Researcher: The target is an AraC family transcriptional regulator from Caballeronia insecticola, possibly just one domain of it.

Target sequence: MASFTTFTQRPSINDMRLSIFALDGVFDTGLTALLDTFATANELAALQGFDAAPVEVNLVGVRRRVRTALGFSAMVEPLSAVRQPDWVVVPARHAN

Starting nanobody, numbered sequentially along the chain: EVQLVESGGGLVQPGGSLRLSCTTSTSLGSFLYHGWYRQAPGKQRELVASINKYGRTNYADSMKGRFTISRDNARNTVFLEMNNLTTEDTAVYYCNARRRANPINLDTYWGQGTQVTVSS

In silico complex, binder last:
């Protein structure tokens, strides 16, 4: 649910927190499409003057790094390091 | 830390004018967006006007022609000029700003609000 900090809660804006939970073997396209989509949406909404509050996106995982299906490494946050999300997405992965 | 400080609110008679100011503690150039919002008692907060870093403005339909948003980069200040005020404009007015926190996320900042009261 929304943050309960003092005056920032008074205007009652639409804060949304999204965690992308990446597991080893995650398909690269799925992960990067999610990241690019939200990054682009946040920027364009601000530049076009839309009312909508930005979505806070956190890339989270089990360890500090995740290895993608194509073999790239990405730094991730542990679950304990991020605030409680409103939504969690688990992108598809290669099970081996 | 970024702080937004609103000023210029107060009591004004119908038909009157006010100019609100939102001064930031940092350069305006680091922000993609500034917006003025208002919330009247018992109502949801609504966008009044916004301005982006390139000067593009947007206005709520009910505000067009009466309100003007502008920015002064040298003074780190965004203004809202309000003319021909009516009692329905009575509300707390909030300044909002957004800037990039990292490649994915934006930080959002709010001022404390300034009361505008339009009354005989």
């Amino acid at each position: 649910m929304a943050s309960f900090t003092t005056f920032t809660q008074r205007p009652s804006i639409n804060d949304m927190r999204l965690s992308i939970f990446a597991l080893d073997g995650v398909f690269d396209t799925g992960l990067t499409a999610l990241l690019d989509t939200f990054a682009t949406a946040n920027e364009l909404a601000a530049l076009q003057g839309f009312d909508a509050a930005p979505v806070e996106v956190n890339l989270v995982g089990v360890r500090r790094r995740v290895r993608t299906a194509l073999g790239f490494s990405a730094m991730v946050e542990p679950l304990s390091a991020v605030r409680q999300p409103d939504w969690v997405v688990v992108p598809a992965r290669h099970a081996n | 830390e970024v702080q937004l400080v609103e000023s210029g609110g107060g009591l004004v008679q119908p038909g009157g004018s006010l100019r609100l100011s939102c001064t930031t503690s940092t350069s305006l150039g680091s922000f993609l967006y500034h917006g003025w919002y208002r919330q009247a008692p018992g109502k949801q907060r609504e966008l009044v006007a916004s301005i982006n870093k390139y000067g593009r403005t947007n206005y709520a339909d009910s505000m067009k022609g009466r309100f003007t948003i502008s920015r002064d980069n040298a003074r780190n200040t965004v203004f809202l000029e309000m003319n021909n005020l009516t009692t329905e404009d009575t509300a707390v007015y909030y300044c909002n700003a957004r800037r990039r926190a990292n490649p994915i996320n934006l930080d959002t900042y709010w001022g404390q609000g300034t009361q505008v009261t339009v009354s005989s």

All structures and binding outcomes here are computed rather than measured.

What does Y33N in the binder's CDR1 do?

Modeller: Predicted binding is stronger. The tyrosine lies against target A46 and G49, while the smaller asparagine stays on A46 and hydrogen-bonds to its backbone. An amide suits an exposed backbone group, which may explain the gain, although bonds from binder S50, N58 and R98 also shift or disappear. This variant becomes the parent.

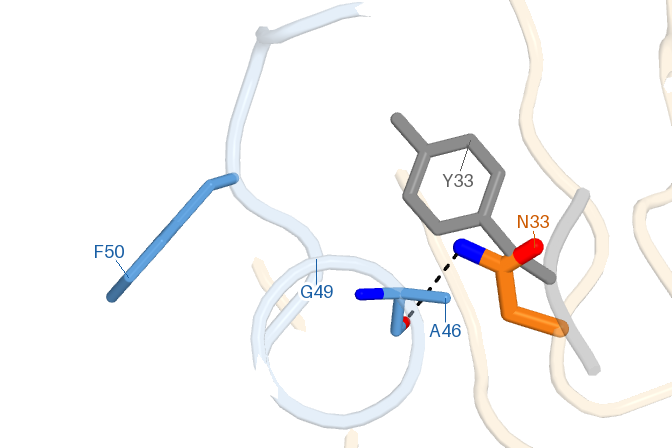
Y33N beside target A46, G49 and F50, with the old side chain gray, the new one orange and target residues blue. Each close-up shows one of several predicted models, with close polar atoms joined by dashes; only those that persist from model to model count as bonds in the text.

Researcher: What about L32H in CDR1, with R100V, N105D and L106M in CDR3?

Modeller: That variant scores far below the parent. It has no reliable pose, so I can only describe what is put at risk. Binder L32 rests on target E43, A46 and L47, R100 forms a salt bridge with target E43, N105 bonds to the target's V57 backbone, and L106 lies against target N42 and P54. No single substitution can be blamed.

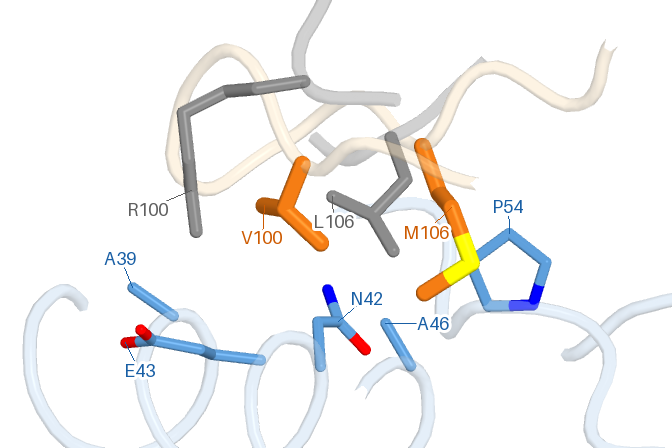
L106M and R100V, with target A39, N42, E43, A46 and P54.

Researcher: How do S50Y and N58S in CDR2 fare alongside R100I?

Modeller: Predicted affinity is much lower. The tyrosine reaches the backbone of target A46, L47 and G49, where serine only grazed G49. But S58 loses the bond to target G49, I100 touches target E43 without pairing with its charge, and the binder shifts. New hydrogen bonds alone evidently do not guarantee a better design.

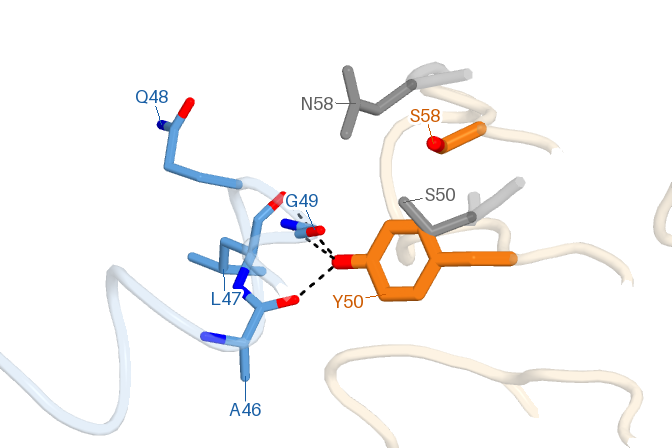
S50Y and N58S near target A46, L47, Q48 and G49.

Researcher: And R100Y by itself?

Modeller: Predicted binding is essentially unchanged. Tyrosine replaces the salt bridge to target E43 with a hydrogen bond and packing. That suggests a long hydrogen-bond donor can serve here without a positive charge. The parent keeps its arginine.

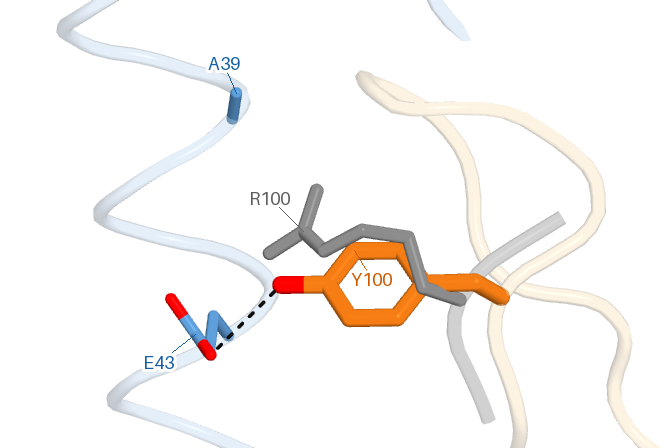
R100Y with target A39 and E43.

Researcher: What happens with N105V in CDR3?

Modeller: It is computed to be highly unfavorable. The asparagine sits against V57 on a target strand and bonds to its backbone, whereas the valine variant finds no dependable pose. A branched, nonpolar side chain may disturb the polar contact or the loop shape needed there.

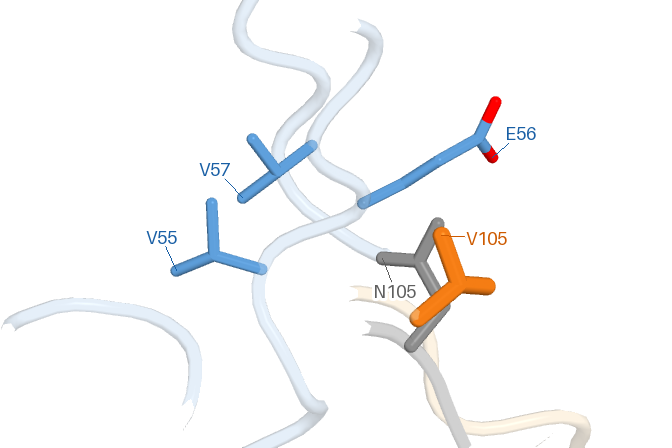
N105V beside target V55, E56 and V57.

Researcher: Suppose we combine N33L, T57A in CDR2, and I104V and T108N in CDR3.

Modeller: The combination is expected to hurt badly. Leucine still touches target A46 but loses the backbone bond, a plausible cost. V104 adds contacts with target L35, A39 and N42, while binder positions 57 and 108 make no lasting contact. The pose also moves, taking framework L47 off target D51, so the cause is hard to separate.

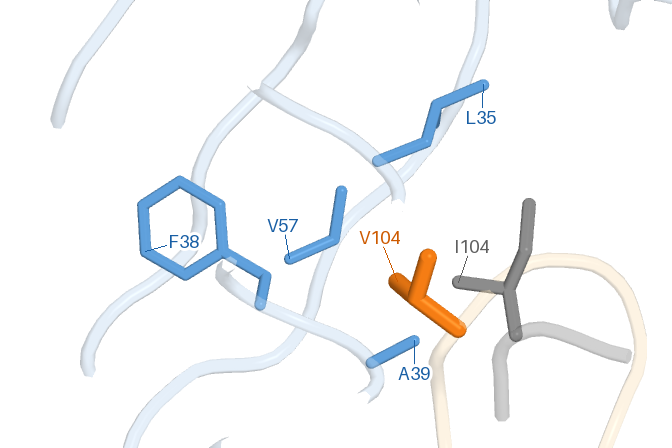
I104V among target L35, F38, A39 and V57.

Researcher: What about N58F with the CDR3 substitutions P103Y and L106I?

Modeller: This variant scores above the parent. Proline hardly reaches target A39, but Y103 lies along that helix, covering A39 and hydrogen-bonding to D36. F58 trades a backbone bond for packing on target G49 and F50, and I106 keeps the leucine's contacts with target N42 and P54. The added aromatic surface may be responsible, though nothing is isolated and the pose shifts. All three substitutions carry forward.

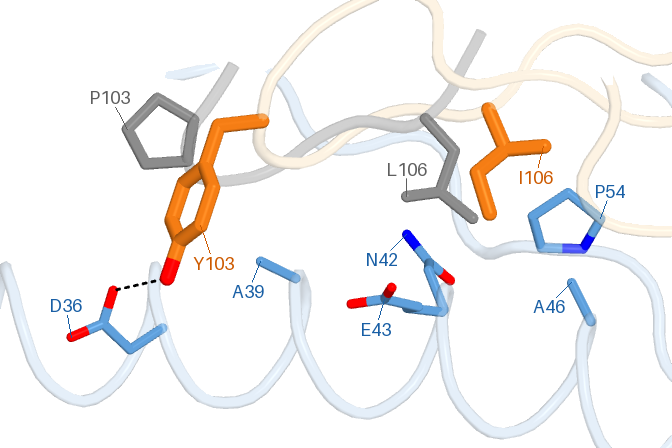
L106I and P103Y, with target D36, A39, N42, E43, A46 and P54.

Researcher: Does T108V alter anything?

Modeller: It scores about level with the parent. Threonine only brushes target R10, S12 and P54, while the similarly shaped, nonpolar valine settles against P54. Binder R98 leaves that proline and F58 moves toward target L47 and Q48, so gains and losses may cancel. The parent stays as it is.

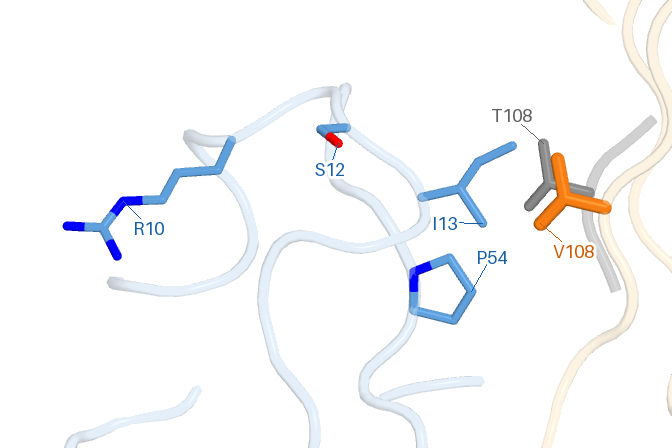
T108V near target R10, S12, I13 and P54.

Researcher: How about N33V, S50F, R100N and N105V together?

Modeller: Predicted binding is far weaker, and no trustworthy pose emerges. The substitutions replace the binder residues that bond to the backbone of target A46, G49 and V57, along with the arginine paired with target E43. N105V is very costly alone in the earlier parent, so it could account for this without the others.

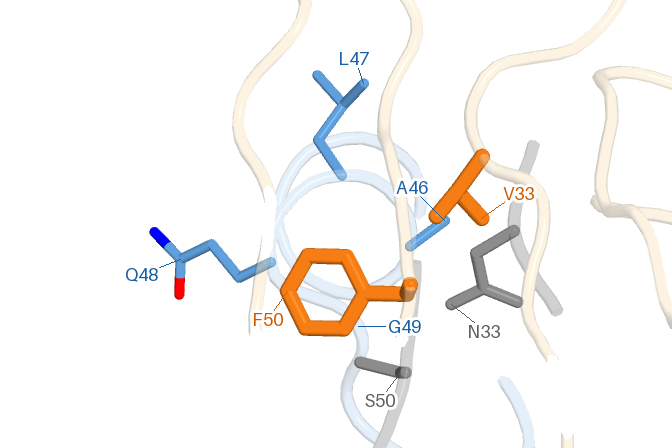
S50F and N33V, with target A46, L47, Q48 and G49.

Researcher: What does R98K do in CDR3?

Modeller: Predicted affinity hardly moves. Lysine lies against target P54 as arginine does and keeps the positive charge, though the pose shifts. Arginine's particular head group seems unnecessary, and the parent is retained.

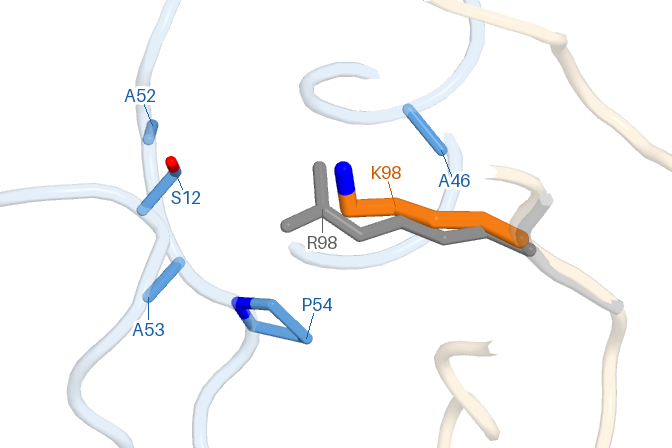
R98K with target S12, A46, A52, A53 and P54.

Researcher: And L28I in CDR1, combined with R98K, I104V and T108V?

Modeller: Together they are computed to be favorable. V104 keeps the isoleucine's place among target L35, F38, A39 and V57, including the bond from its own backbone to target N42. K98 and V108 both rest on target P54, and position 28 has no stable contact before or after. R98K and T108V are each neutral alone, so the gain may come from the other substitutions or from the combination. The contacts do not settle it. This is the new parent.

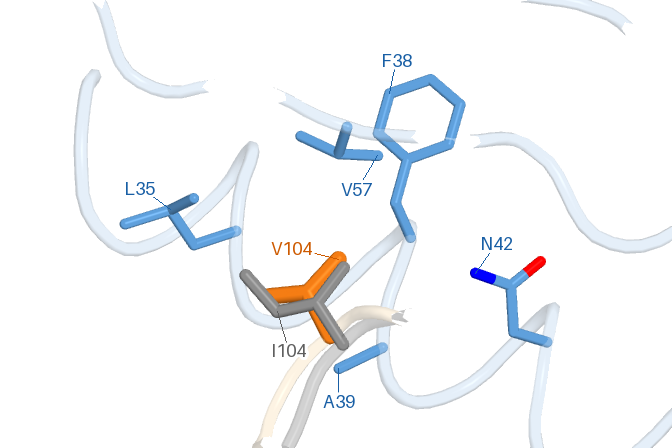
I104V with target L35, F38, A39, N42 and V57.

Researcher: What if we reverse a charge with K98E?

Modeller: Predicted binding is weaker. Glutamate leaves target P54 for A46, binder N33 loses its bond to the A46 backbone, and binder F58 loses target L47 and G49. A negative charge may be unwelcome near the target loop bearing D51, with the disturbance spreading to neighboring contacts.

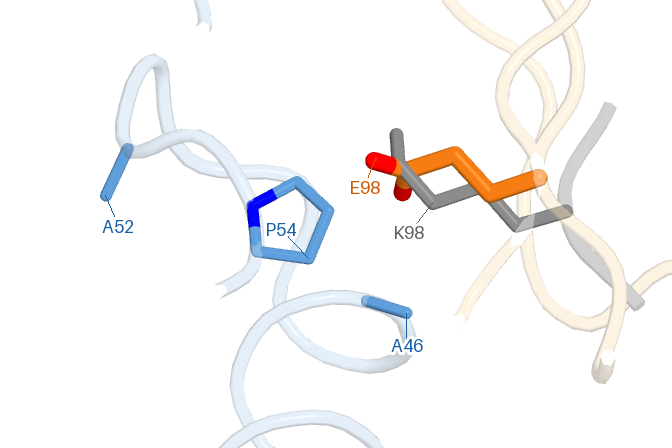
K98E beside target A46, A52 and P54.

Researcher: How do Y54K, R56L and F58D in CDR2 fare with R100E?

Modeller: They are expected to hurt a great deal. K54 gives up the tyrosine's packing on target L47, L56 loses the arginine's hydrogen bond to target Q48, and D58 scarcely reaches the stretch that phenylalanine covered. E100 also puts a negative charge beside target E43, replacing attraction with likely repulsion. The binder shifts, and any of these could contribute.

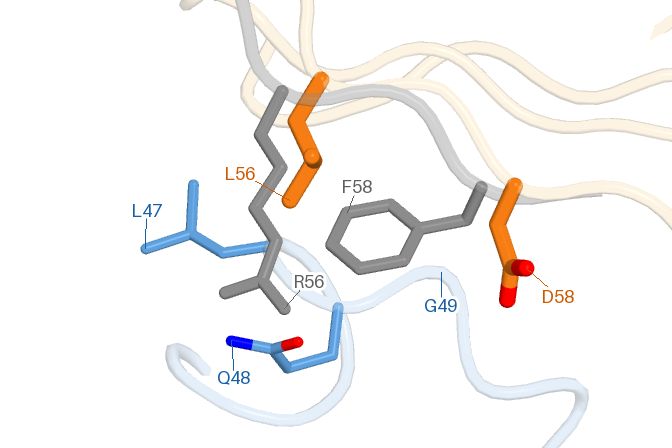
F58D and R56L near target L47, Q48 and G49.

Researcher: What about removing a side chain with K98G?

Modeller: The computed outcome is about the same as the parent's. Glycine gives up the contact with target P54 and the pose moves, so neither that contact nor the positive charge appears essential. This suggests that the trouble with glutamate is what it introduces. Lysine stays in the parent.

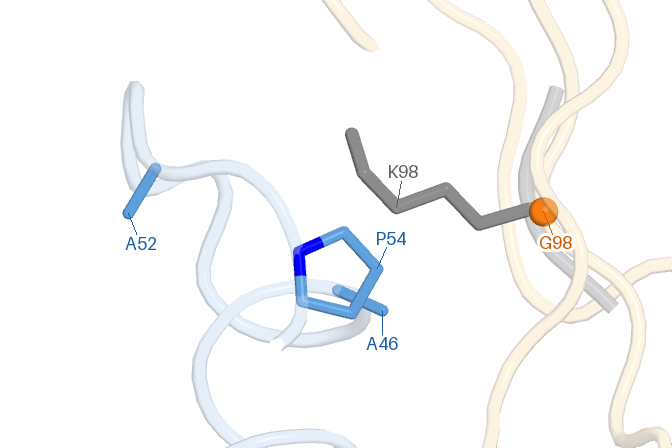
K98G with target A46, A52 and P54.

Researcher: And L32V, Y54F and Y103K as a group?

Modeller: Predicted affinity is far lower. V32 still touches target A46 and L47, and F54 still covers target L47. K103, however, loses the tyrosine's contacts with target D36 and A39, even though lysine could in principle pair with the aspartate. That loss is my leading suspect, but it is not isolated and the pose changes too.

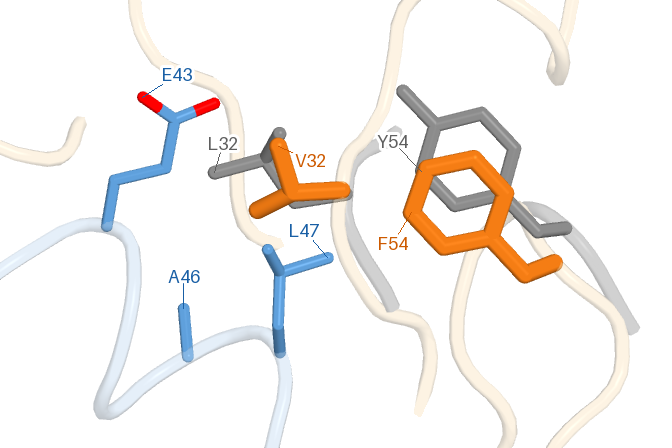
L32V and Y54F beside target E43, A46 and L47.

Researcher: What comes of N33Q, R56F, F58G and I106A?

Modeller: The variant scores far below the parent and cannot be placed with confidence. Glutamine lengthens the amide that bonds to target A46, and F56 cannot donate the arginine's bond to target Q48. Glycine and alanine strip away bulk that covers target L47 to G49, and N42 and P54, respectively. Each is a possible cost.

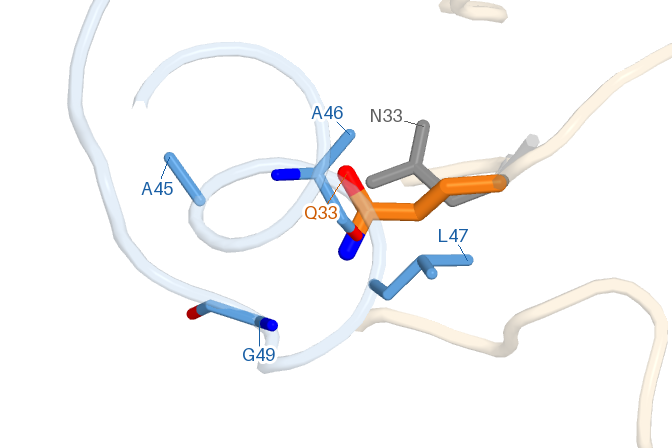
N33Q, with the variant laid onto the earlier design's pose, near target A45, A46, L47 and G49.

Researcher: What does N105H do?

Modeller: Predicted binding is much weaker. Histidine keeps a hydrogen bond to the target's V57 backbone but loses the packing against that residue. The binder moves, and its neighboring V104 comes off target F38. Taken with the valine result, this suggests the position depends on asparagine's size and shape as well as its polarity.

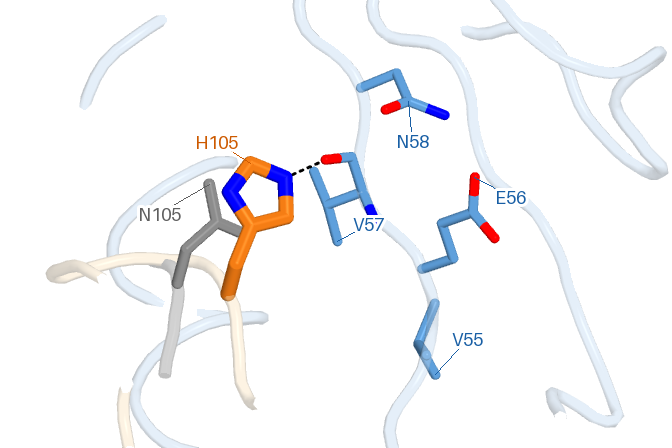
N105H beside target V55, E56, V57 and N58.

Researcher: Which design comes out best overall?

Modeller: The current parent, carrying L28I, Y33N, N58F, R98K, P103Y, I104V, L106I and T108V. Its predicted binding is far stronger than that of the starting nanobody, and its interface is modelled with confidence.

Final sequence: EVQLVESGGGLVQPGGSLRLSCTTSTSIGSFLNHGWYRQAPGKQRELVASINKYGRTFYADSMKGRFTISRDNARNTVFLEMNNLTTEDTAVYYCNAKRRANYVNIDVYWGQGTQVTVSS

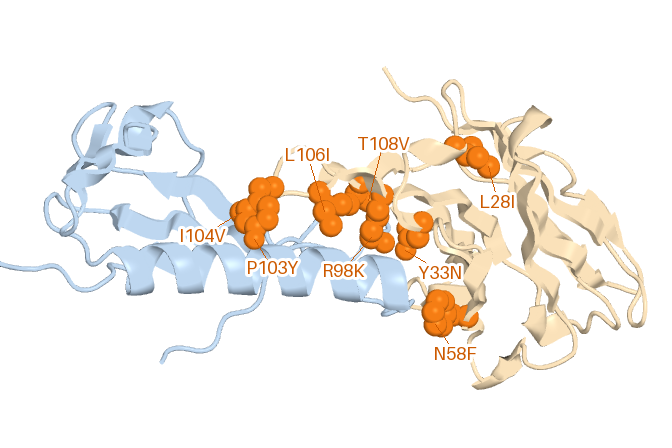
The whole final complex, with the target pale blue, the binder pale orange and side chains that differ from the start as orange spheres.

Researcher: What does this target want from a binder?

Modeller: The predictions favor a CDR3 that fits between the target's helix and its V57 strand. That means tyrosine at binder 103 for target D36 and A39, a branched aliphatic residue at 104 for target L35, F38 and V57, and asparagine at 105 for the strand's backbone. Isoleucine or leucine at 106 covers target N42 and P54, and arginine or tyrosine at 100 serves target E43.

Around target A46 to G49, they favor a short amide at binder 33. The best design also has leucine at 32, aromatic rings at 54 and 58, and arginine at 56 reaching target Q48, though those positions change only in combinations. Binder 98 accepts arginine, lysine or glycine, and 108 accepts threonine or valine.

The clearest things to avoid are valine or histidine at 105 and glutamate at 98. With less certainty, the predictions also argue against a negative charge facing target E43 and against giving up the rings at binder 58 and 103.